The starting design is a helical, 66-residue minibinder, modelled with its first helix lying against its target, a bacterial glutaredoxin.

Target sequence: MSDVQQRIDQLVKSHDIVLFMKGTASFPMCGFSGRAVQILKACGVDPKSVVTVNVLDDPEIRQGIKEYSNWPTIPQLYVRGEFIGGSDIMMEMYESGELQRLLGTPTA

Starting binder: EDEYFNFYMRKFMKFEAKVKARRRAQGAVSPYDFDGMFAKDSPSYPALQEFKAEVMAEIAEMKAAQ

Predicted structure:
């Protein structure tokens, strides 16, 4: 496993919720990343419990995360070390209640 | 607060759309043409910094009016 792959693996396994995104949770830098943040807010997640990684600040992470997940786009949500999906999958899971159950928050 | 986040996102979506339109006029044709659009080494980074400064100032004014 490459050095950047090891860094990503350690990060996603060390925290309950990790979101790789463009920009920050307060100031997303892509519409898709902003949508992912909105979905997490709608789930009622404590903002302090979400680790966000701004891939625009780190080109190695931006490319490395696509290889790590075998998924070509940003954002990418990880929960308890498992890759969940991007904004479209997050929306589908939110609408069904699956995302809320996964995160341990009240279903809508 | 969600109020300020929603304000920022409305402004950002319009800004993003303008930058994408400019890049399409310059020949961008695929989603991959926009992947690093706002990275620090991007030609669009200075415009992003100006946008952020303007929106942050507007948010600060909104907070001061409360």
């Amino acid at each position: 496993m490459s050095d950047v792959q090891q860094r990503i693996d350690q990060l996603v396994k060390s925290h309950d919720i990790v979101l790789f995104m463009k920009g920050t949770a307060s100031f997303p830098m892509c519409g898709f990343s902003g949508r992912a943040v909105q979905i997490l807010k709608a789930c009622g997640v404590d903002p302090k419990s979400v680790v966000t990684v701004n891939v625009l600040d780190d080109p190695e992470i931006r490319q490395g995360i696509k290889e790590y997940s075998n998924w070509p786009t940003i954002p990418q949500l990880y929960v308890r070390g498992e890759f969940i999906g991007g904004s479209d999958i997050m929306m589908e899971m939110y609408e069904s209640g699956e995302l809320q159950r996964l995160l341990g928050t009240p279903t809508a | 607060e969600d109020e300020y986040f929603n304000f920022y996102m409305r402004k950002f979506m319009k800004f993003e759309a303008k930058v994408k339109a400019r890049r399409r006029a310059q020949g961008a044709v695929s989603p991959y043409d926009f992947d690093g659009m706002f990275a620090k080494d991007s030609p669009s980074y200075p415009a992003l910094q100006e946008f952020k400064a303007e929106v942050m100032a507007e948010i600060a004014e909104m907070k001061a009016a409360q």

Along that helix, binder F5, Y8, M9 and F12 cover a target patch running from F27 to K41. From the second helix, D35 forms salt bridges with target K22, R62 and K66, while the third helix rests on target F27 and M29. All structures and outcomes here are computed predictions, untested by experiment.

## Mutant 1

What would you expect from F5T/M13T/D35W? Expect far weaker predicted binding. The edits shrink the side chain covering target P28 and V37, shorten the one against target G31, and remove D35's charge. No reliable pose emerges, and the blame cannot be divided.

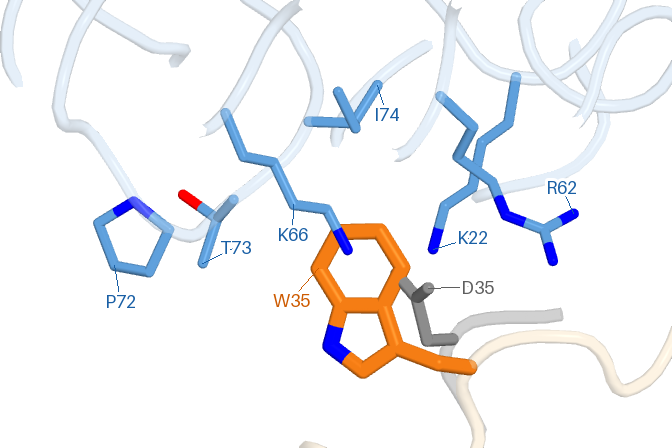
D35W overlaid on the earlier pose near target K22, R62 and K66, with the old side chain gray, the new orange and target residues blue. Only one of the repeated predictions is pictured each time, with dashes for its possible hydrogen bonds; some don't hold up in repeat predictions, and the text doesn't count them.

## Mutant 2

Does M13H/D35Y/I59Y give better affinity than the start? No, predicted affinity is far poorer, and the pose is uncertain. Binder I59 had no stable contact to lose. Another uncharged ring replacing D35 is a plausible culprit, though it is not isolated here.

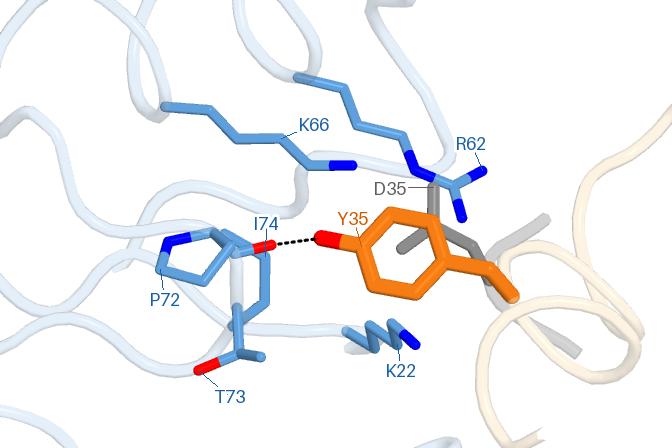
D35Y beside target K22, R62, K66 and P72.

## Mutant 3

With D35Q alone, would the complex be more or less stable? Far less stable in the prediction, with no settled pose. Glutamine can hydrogen-bond but cannot form salt bridges, suggesting that the target's basic cluster wants a negative charge.

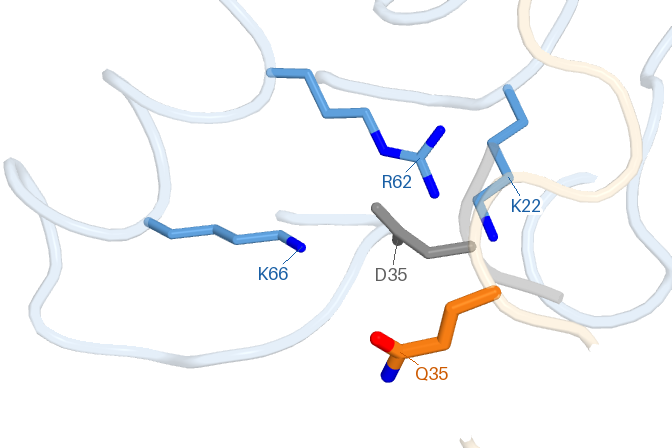
D35Q facing target K22, R62 and K66.

## Mutant 4

If we introduce F5Q/N6H/M56I, should the binder improve? No, expect a steep decline. Binder F5 covered target P28 and V37, N6 grazed target Q38, and M56 lay against target F27. Lost hydrophobic packing may explain why the mutant cannot be placed reliably.

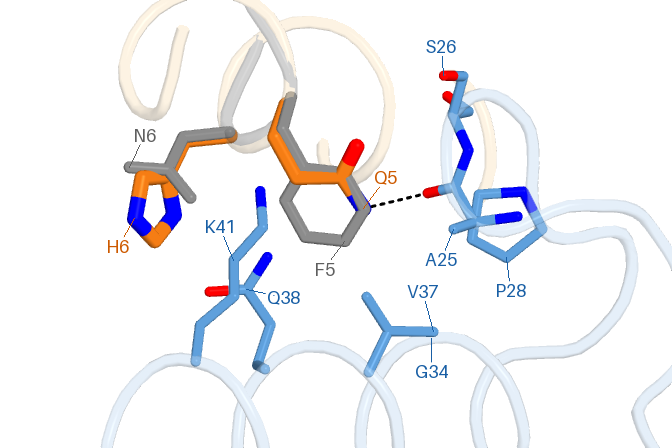
F5Q/N6H near target P28, V37, Q38 and K41.

## Mutant 5

What does G36D do to affinity? It reduces predicted affinity. Glycine only brushed target R62, whereas aspartate forms a salt bridge with it, so the contacts do not explain the decline.

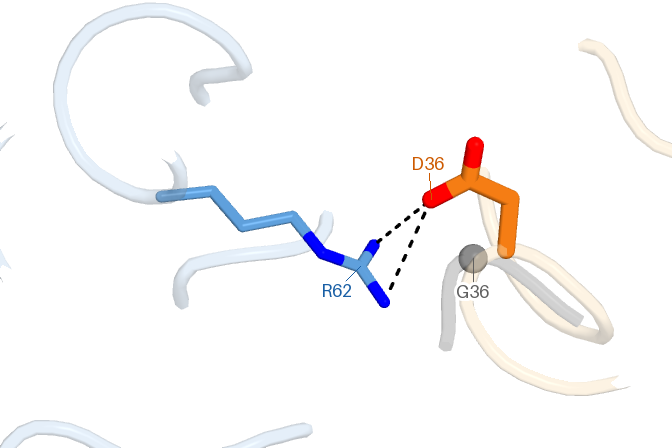
G36D beside target R62.

## Mutant 6

What would you expect from D35G? Expect much weaker modelled binding. Glycine's backbone hydrogen-bonds to target K22 and R62, but the salt bridges vanish, as does binder E16's hydrogen bond to target G31. Backbone contacts apparently cannot replace the carboxylate.

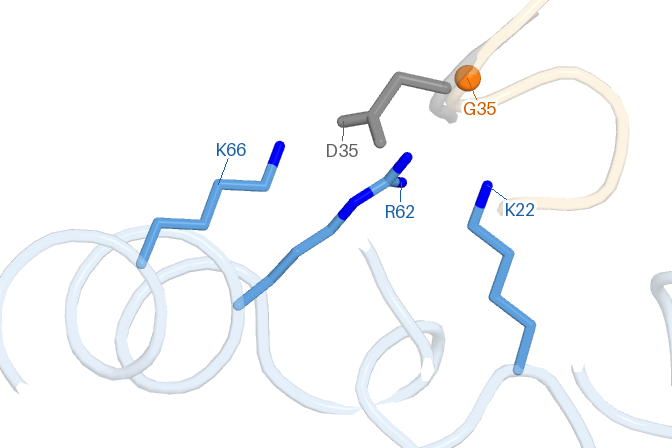
D35G with target K22, R62 and K66.

## Mutant 7

Does F5M/Y8E/F12M improve on the starting affinity? No, predicted affinity is far poorer, with no dependable pose. Helix 1 loses the rings covering target F27 through C30, along with the tyrosine that hydrogen-bonded to target P28. Flexible replacements probably fit this surface less snugly.

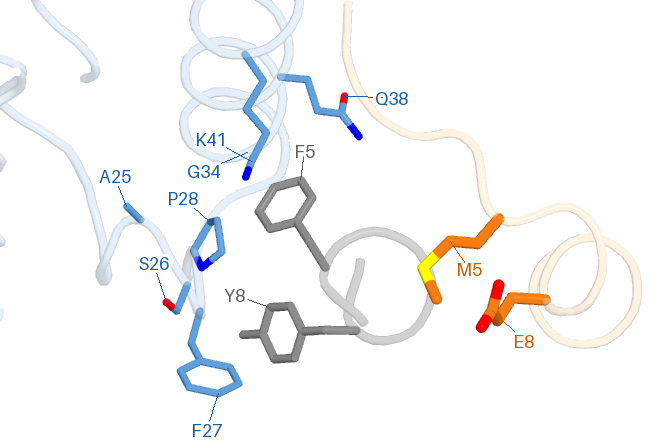
F5M/Y8E overlaid on the earlier pose near target F27, P28 and Q38.

## Mutant 8

Would D2E/F5N/F12S make the complex more or less stable? Far less stable, as modelled, and its arrangement is unclear. The acid facing target K41 keeps its charge, but small polar residues replace the rings on target P28 and M29, probably leaving them poorly covered.

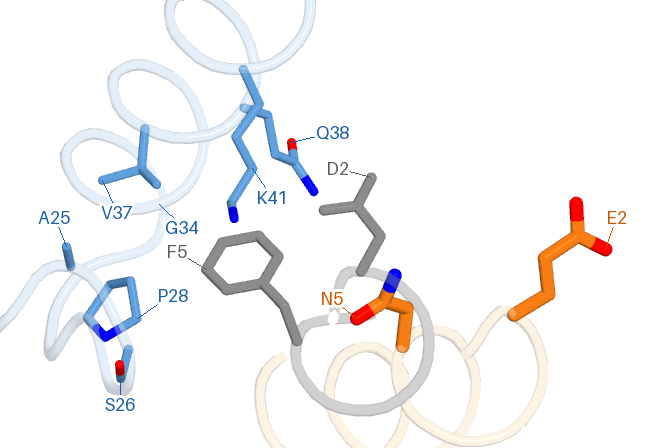
D2E/F5N overlaid on the earlier pose near target P28, V37 and K41.

## Mutant 9

Should we expect A21K/F34E/M37F to help? No, expect a decline. Binder positions 21 and 37 have no lasting target contact before or after, and 34 still just skims target K22. Yet binder E16 loses its bond to target G31, and D35 its bridge to target R62, hinting at an indirect shift.

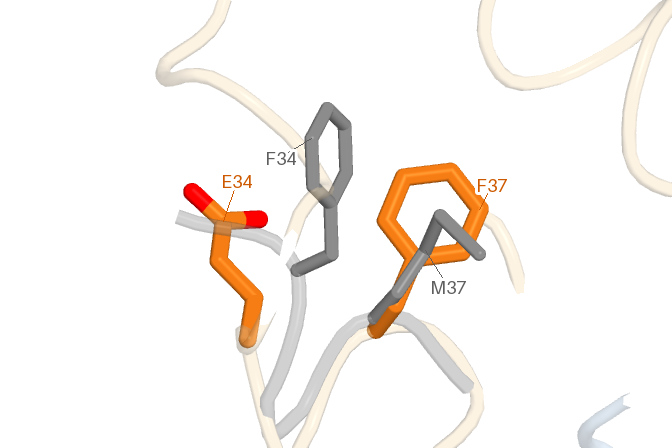
F34E/M37F, with no target residue close enough to draw.

## Mutant 10

What does F5M/M9V/D35G do to affinity? It sharply reduces predicted affinity, leaving no trustworthy pose. D35G was already damaging alone, so we cannot tell what trimming the side chains over target P28 and G34 adds.

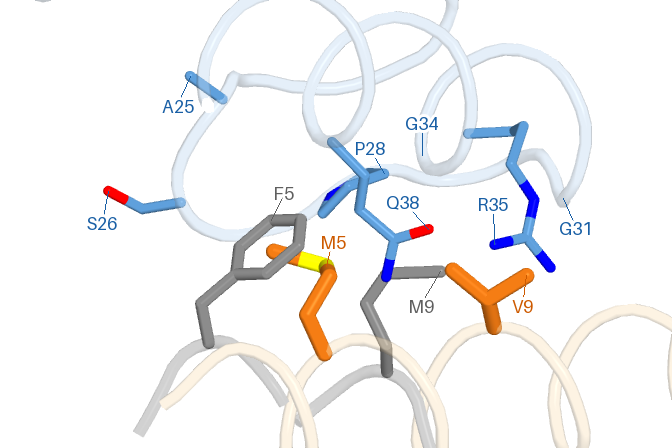
F5M/M9V near target P28, G34 and Q38.

## Mutant 11

What would you expect from G36W? Expect weaker predicted binding. Tryptophan adds packing against target V55, L56 and R62, but binder F5 loses target K41, and E16 loses its bond to target G31. Since aspartate also fares worse, glycine's small size or backbone freedom may matter here.

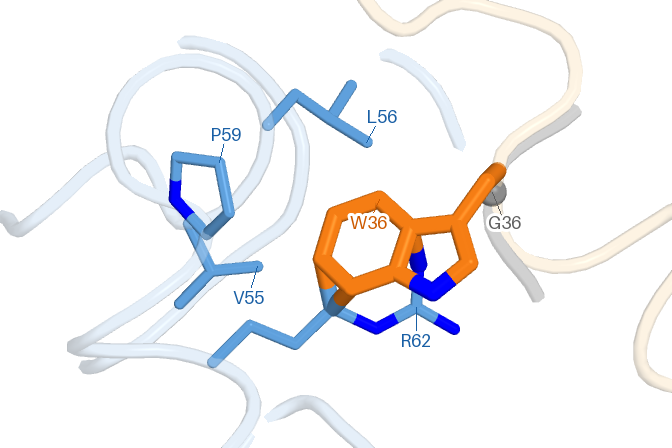
G36W among target V55, L56, P59 and R62.

## Mutant 12

Does K52M give better affinity than the start, still the best design so far? Yes, predicted affinity is better. Lysine in helix 3 leaned on target M29, and methionine reaches target F27 as well. An uncharged, flexible chain plausibly suits this greasy patch. K52M is carried forward.

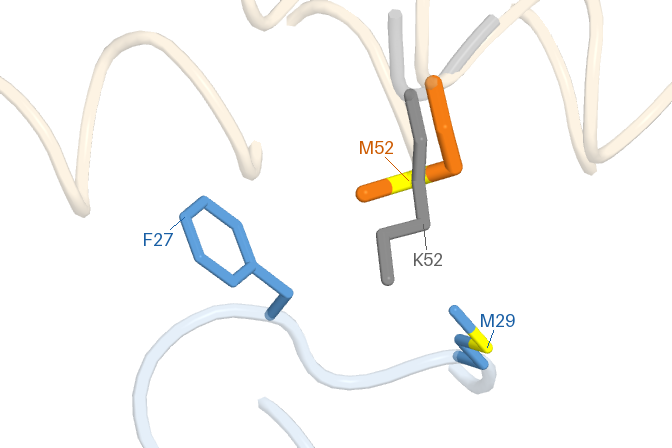
K52M beside target F27 and M29.

## Mutant 13

With F5T/F12Y/A39M added, would the complex be more or less stable? Far less stable by prediction, with no clear pose. Threonine offers target P28 and V37 less surface, tyrosine adds a hydroxyl to the ring that met target M29 and C30, and methionine adds bulk near target L56. Any could contribute.

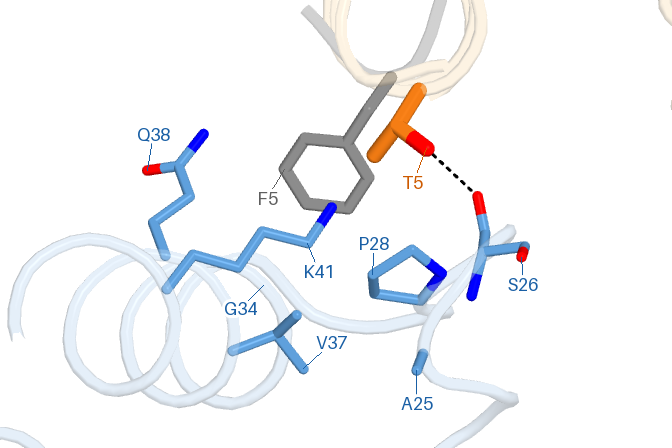
F5T near target P28, V37 and Q38.

## Mutant 14

If we introduce F12V/A39Y/M52I, should the binder improve? No, expect a large decline and an unresolved pose. Short, branched side chains may fail to reach target F27, M29 and C30 as binder F12 and M52 did, while tyrosine could crowd target L56 and R62.

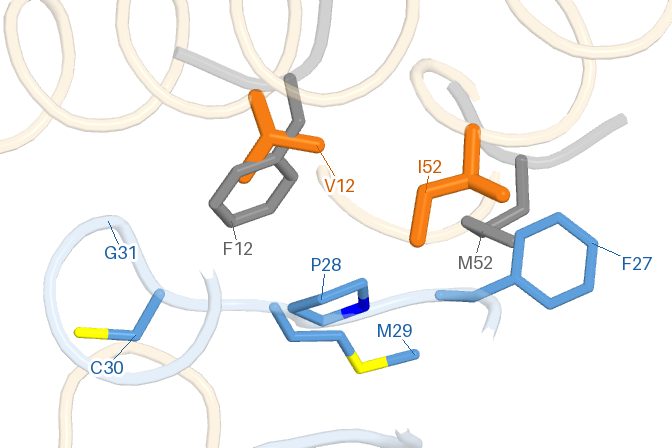
F12V/M52I near target F27, M29 and C30.

## Mutant 15

What does D2L/D35E/I59F do to affinity? It greatly reduces predicted affinity. Leucine gives up the salt bridge to target K41, and position 59 loses its faint touch on target F27. Glutamate keeps D35's salt bridges but loses the backbone hydrogen bond to target K22. Geometry may matter alongside charge, though no edit is isolated.

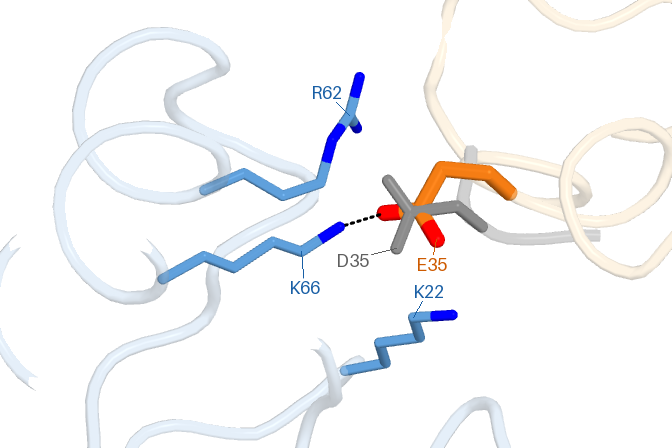
D35E facing target K22, R62 and K66.

## Mutant 16

What would you expect from Y8Q? Expect far weaker computed binding, without a reliable pose. Tyrosine lay against target F27 and P28 and hydrogen-bonded to the latter's backbone. Glutamine can also donate a hydrogen bond, so the ring's surface and reach probably matter.

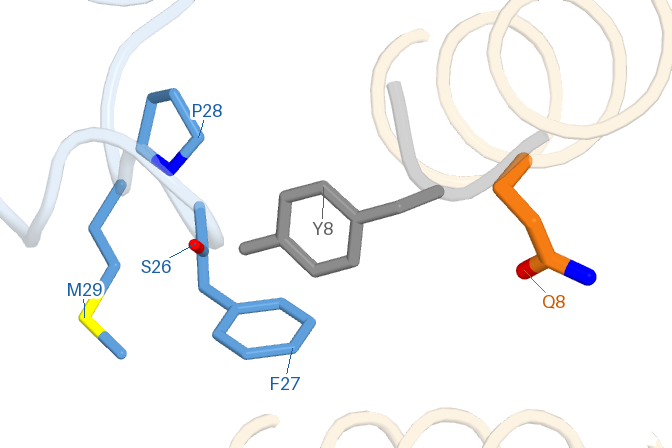
Y8Q overlaid on the earlier pose near target F27 and P28.

## Mutant 17

Does F7H/M13N/Y32D give better affinity than the best design so far? Yes, predicted affinity is better. Position 7 still has no stable target contact, N13 only grazes target G31 where methionine packed, and D32 gives up tyrosine's contact with target P72. Binder M52 also lets go of target M29. These losses do not explain the gain, and the edits are carried forward together.

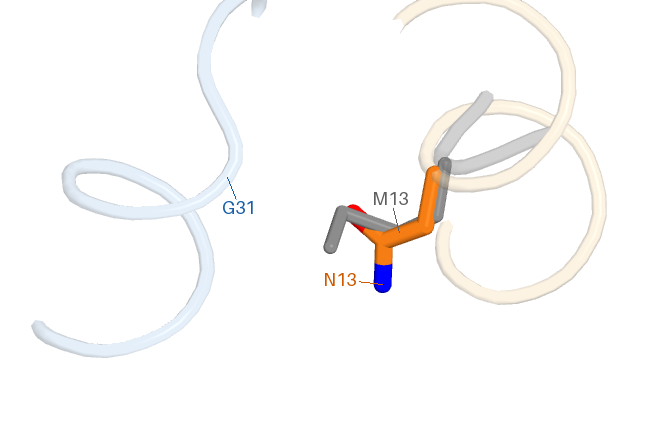
M13N beside target G31.

## Mutant 18

Would adding E1S/A21R/D32E make the complex more or less stable? More stable, as modelled. None of these positions holds a steady target contact before or after. Arginine and glutamate might alter the binder's surface charge pattern or helix stability, but that is conjecture. All three edits are kept.

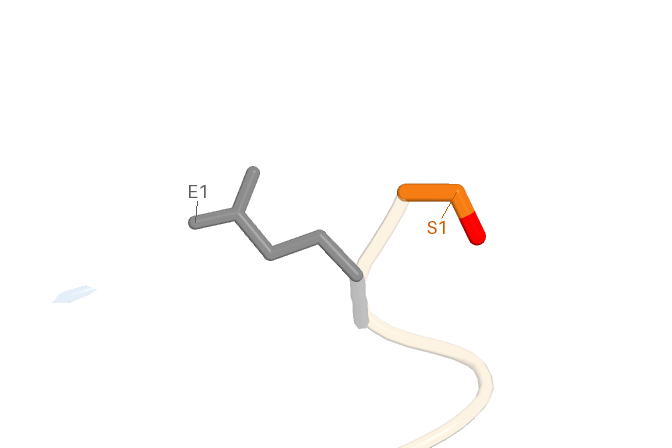
E1S with the old binder overlaid on the new pose and no target residue near enough to draw.

## Mutant 19

If we introduce F5W/F12I/L48Y, should the binder improve? No, expect a steep decline. Tryptophan gains target S26, G34 and a hydrogen bond to the backbone of A25, but leaves P28 and K41. Isoleucine keeps target M29 but loses C30, while Y48 meets M29 as leucine did. Binder F38 and A39 gain packing on target M29 and L56, respectively, yet the new contacts apparently cannot replace the original fit.

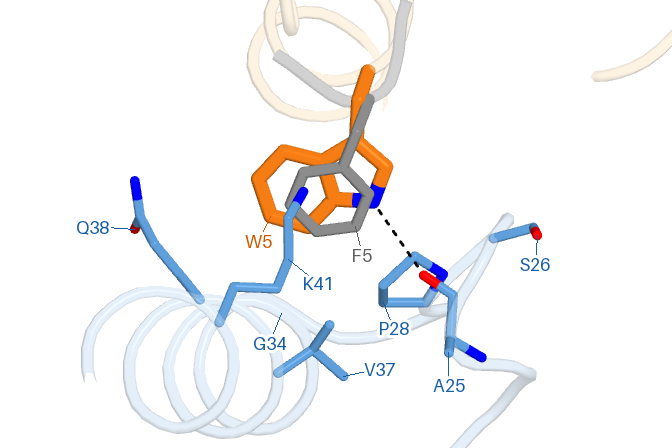
F5W near target A25, S26, P28, V37 and Q38.

## The resulting design

The best design overall carries E1S/F7H/M13N/A21R/Y32E/K52M and is predicted to be far better than the start, with a confidently modelled interface.

Final binder: SDEYFNHYMRKFNKFEAKVKRRRRAQGAVSPEDFDGMFAKDSPSYPALQEFMAEVMAEIAEMKAAQ

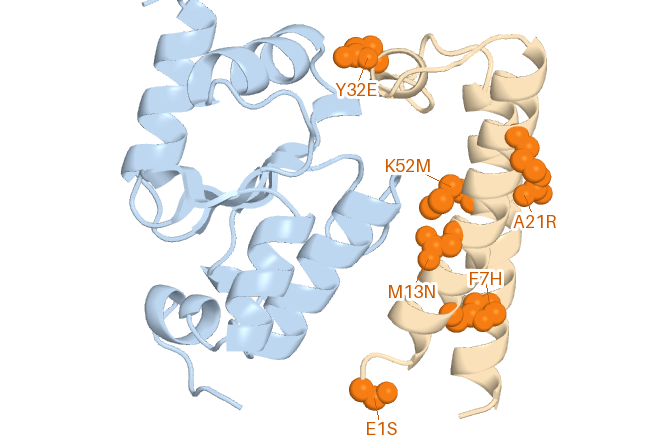
The final complex, with the target pale blue, the binder pale orange and side chains that differ from the start as orange spheres.

## What this target wants

The predictions favor aromatic binder residues F5, Y8 and F12 over the target's F27–C30 loop and neighboring helix, although only Y8 is changed alone. Binder M9, L48, M52 and M56 complete the hydrophobic cover, with methionine preferred to lysine at 52.

They also favor well-placed acids: above all binder D35, against target K22, R62 and K66, accompanied by D2 at target K41 and E16 at the backbone of target G31.

They argue against neutralizing D35, replacing the interface rings of helix 1, or swapping binder G36 for an acidic or bulky residue, even when the swap adds contacts.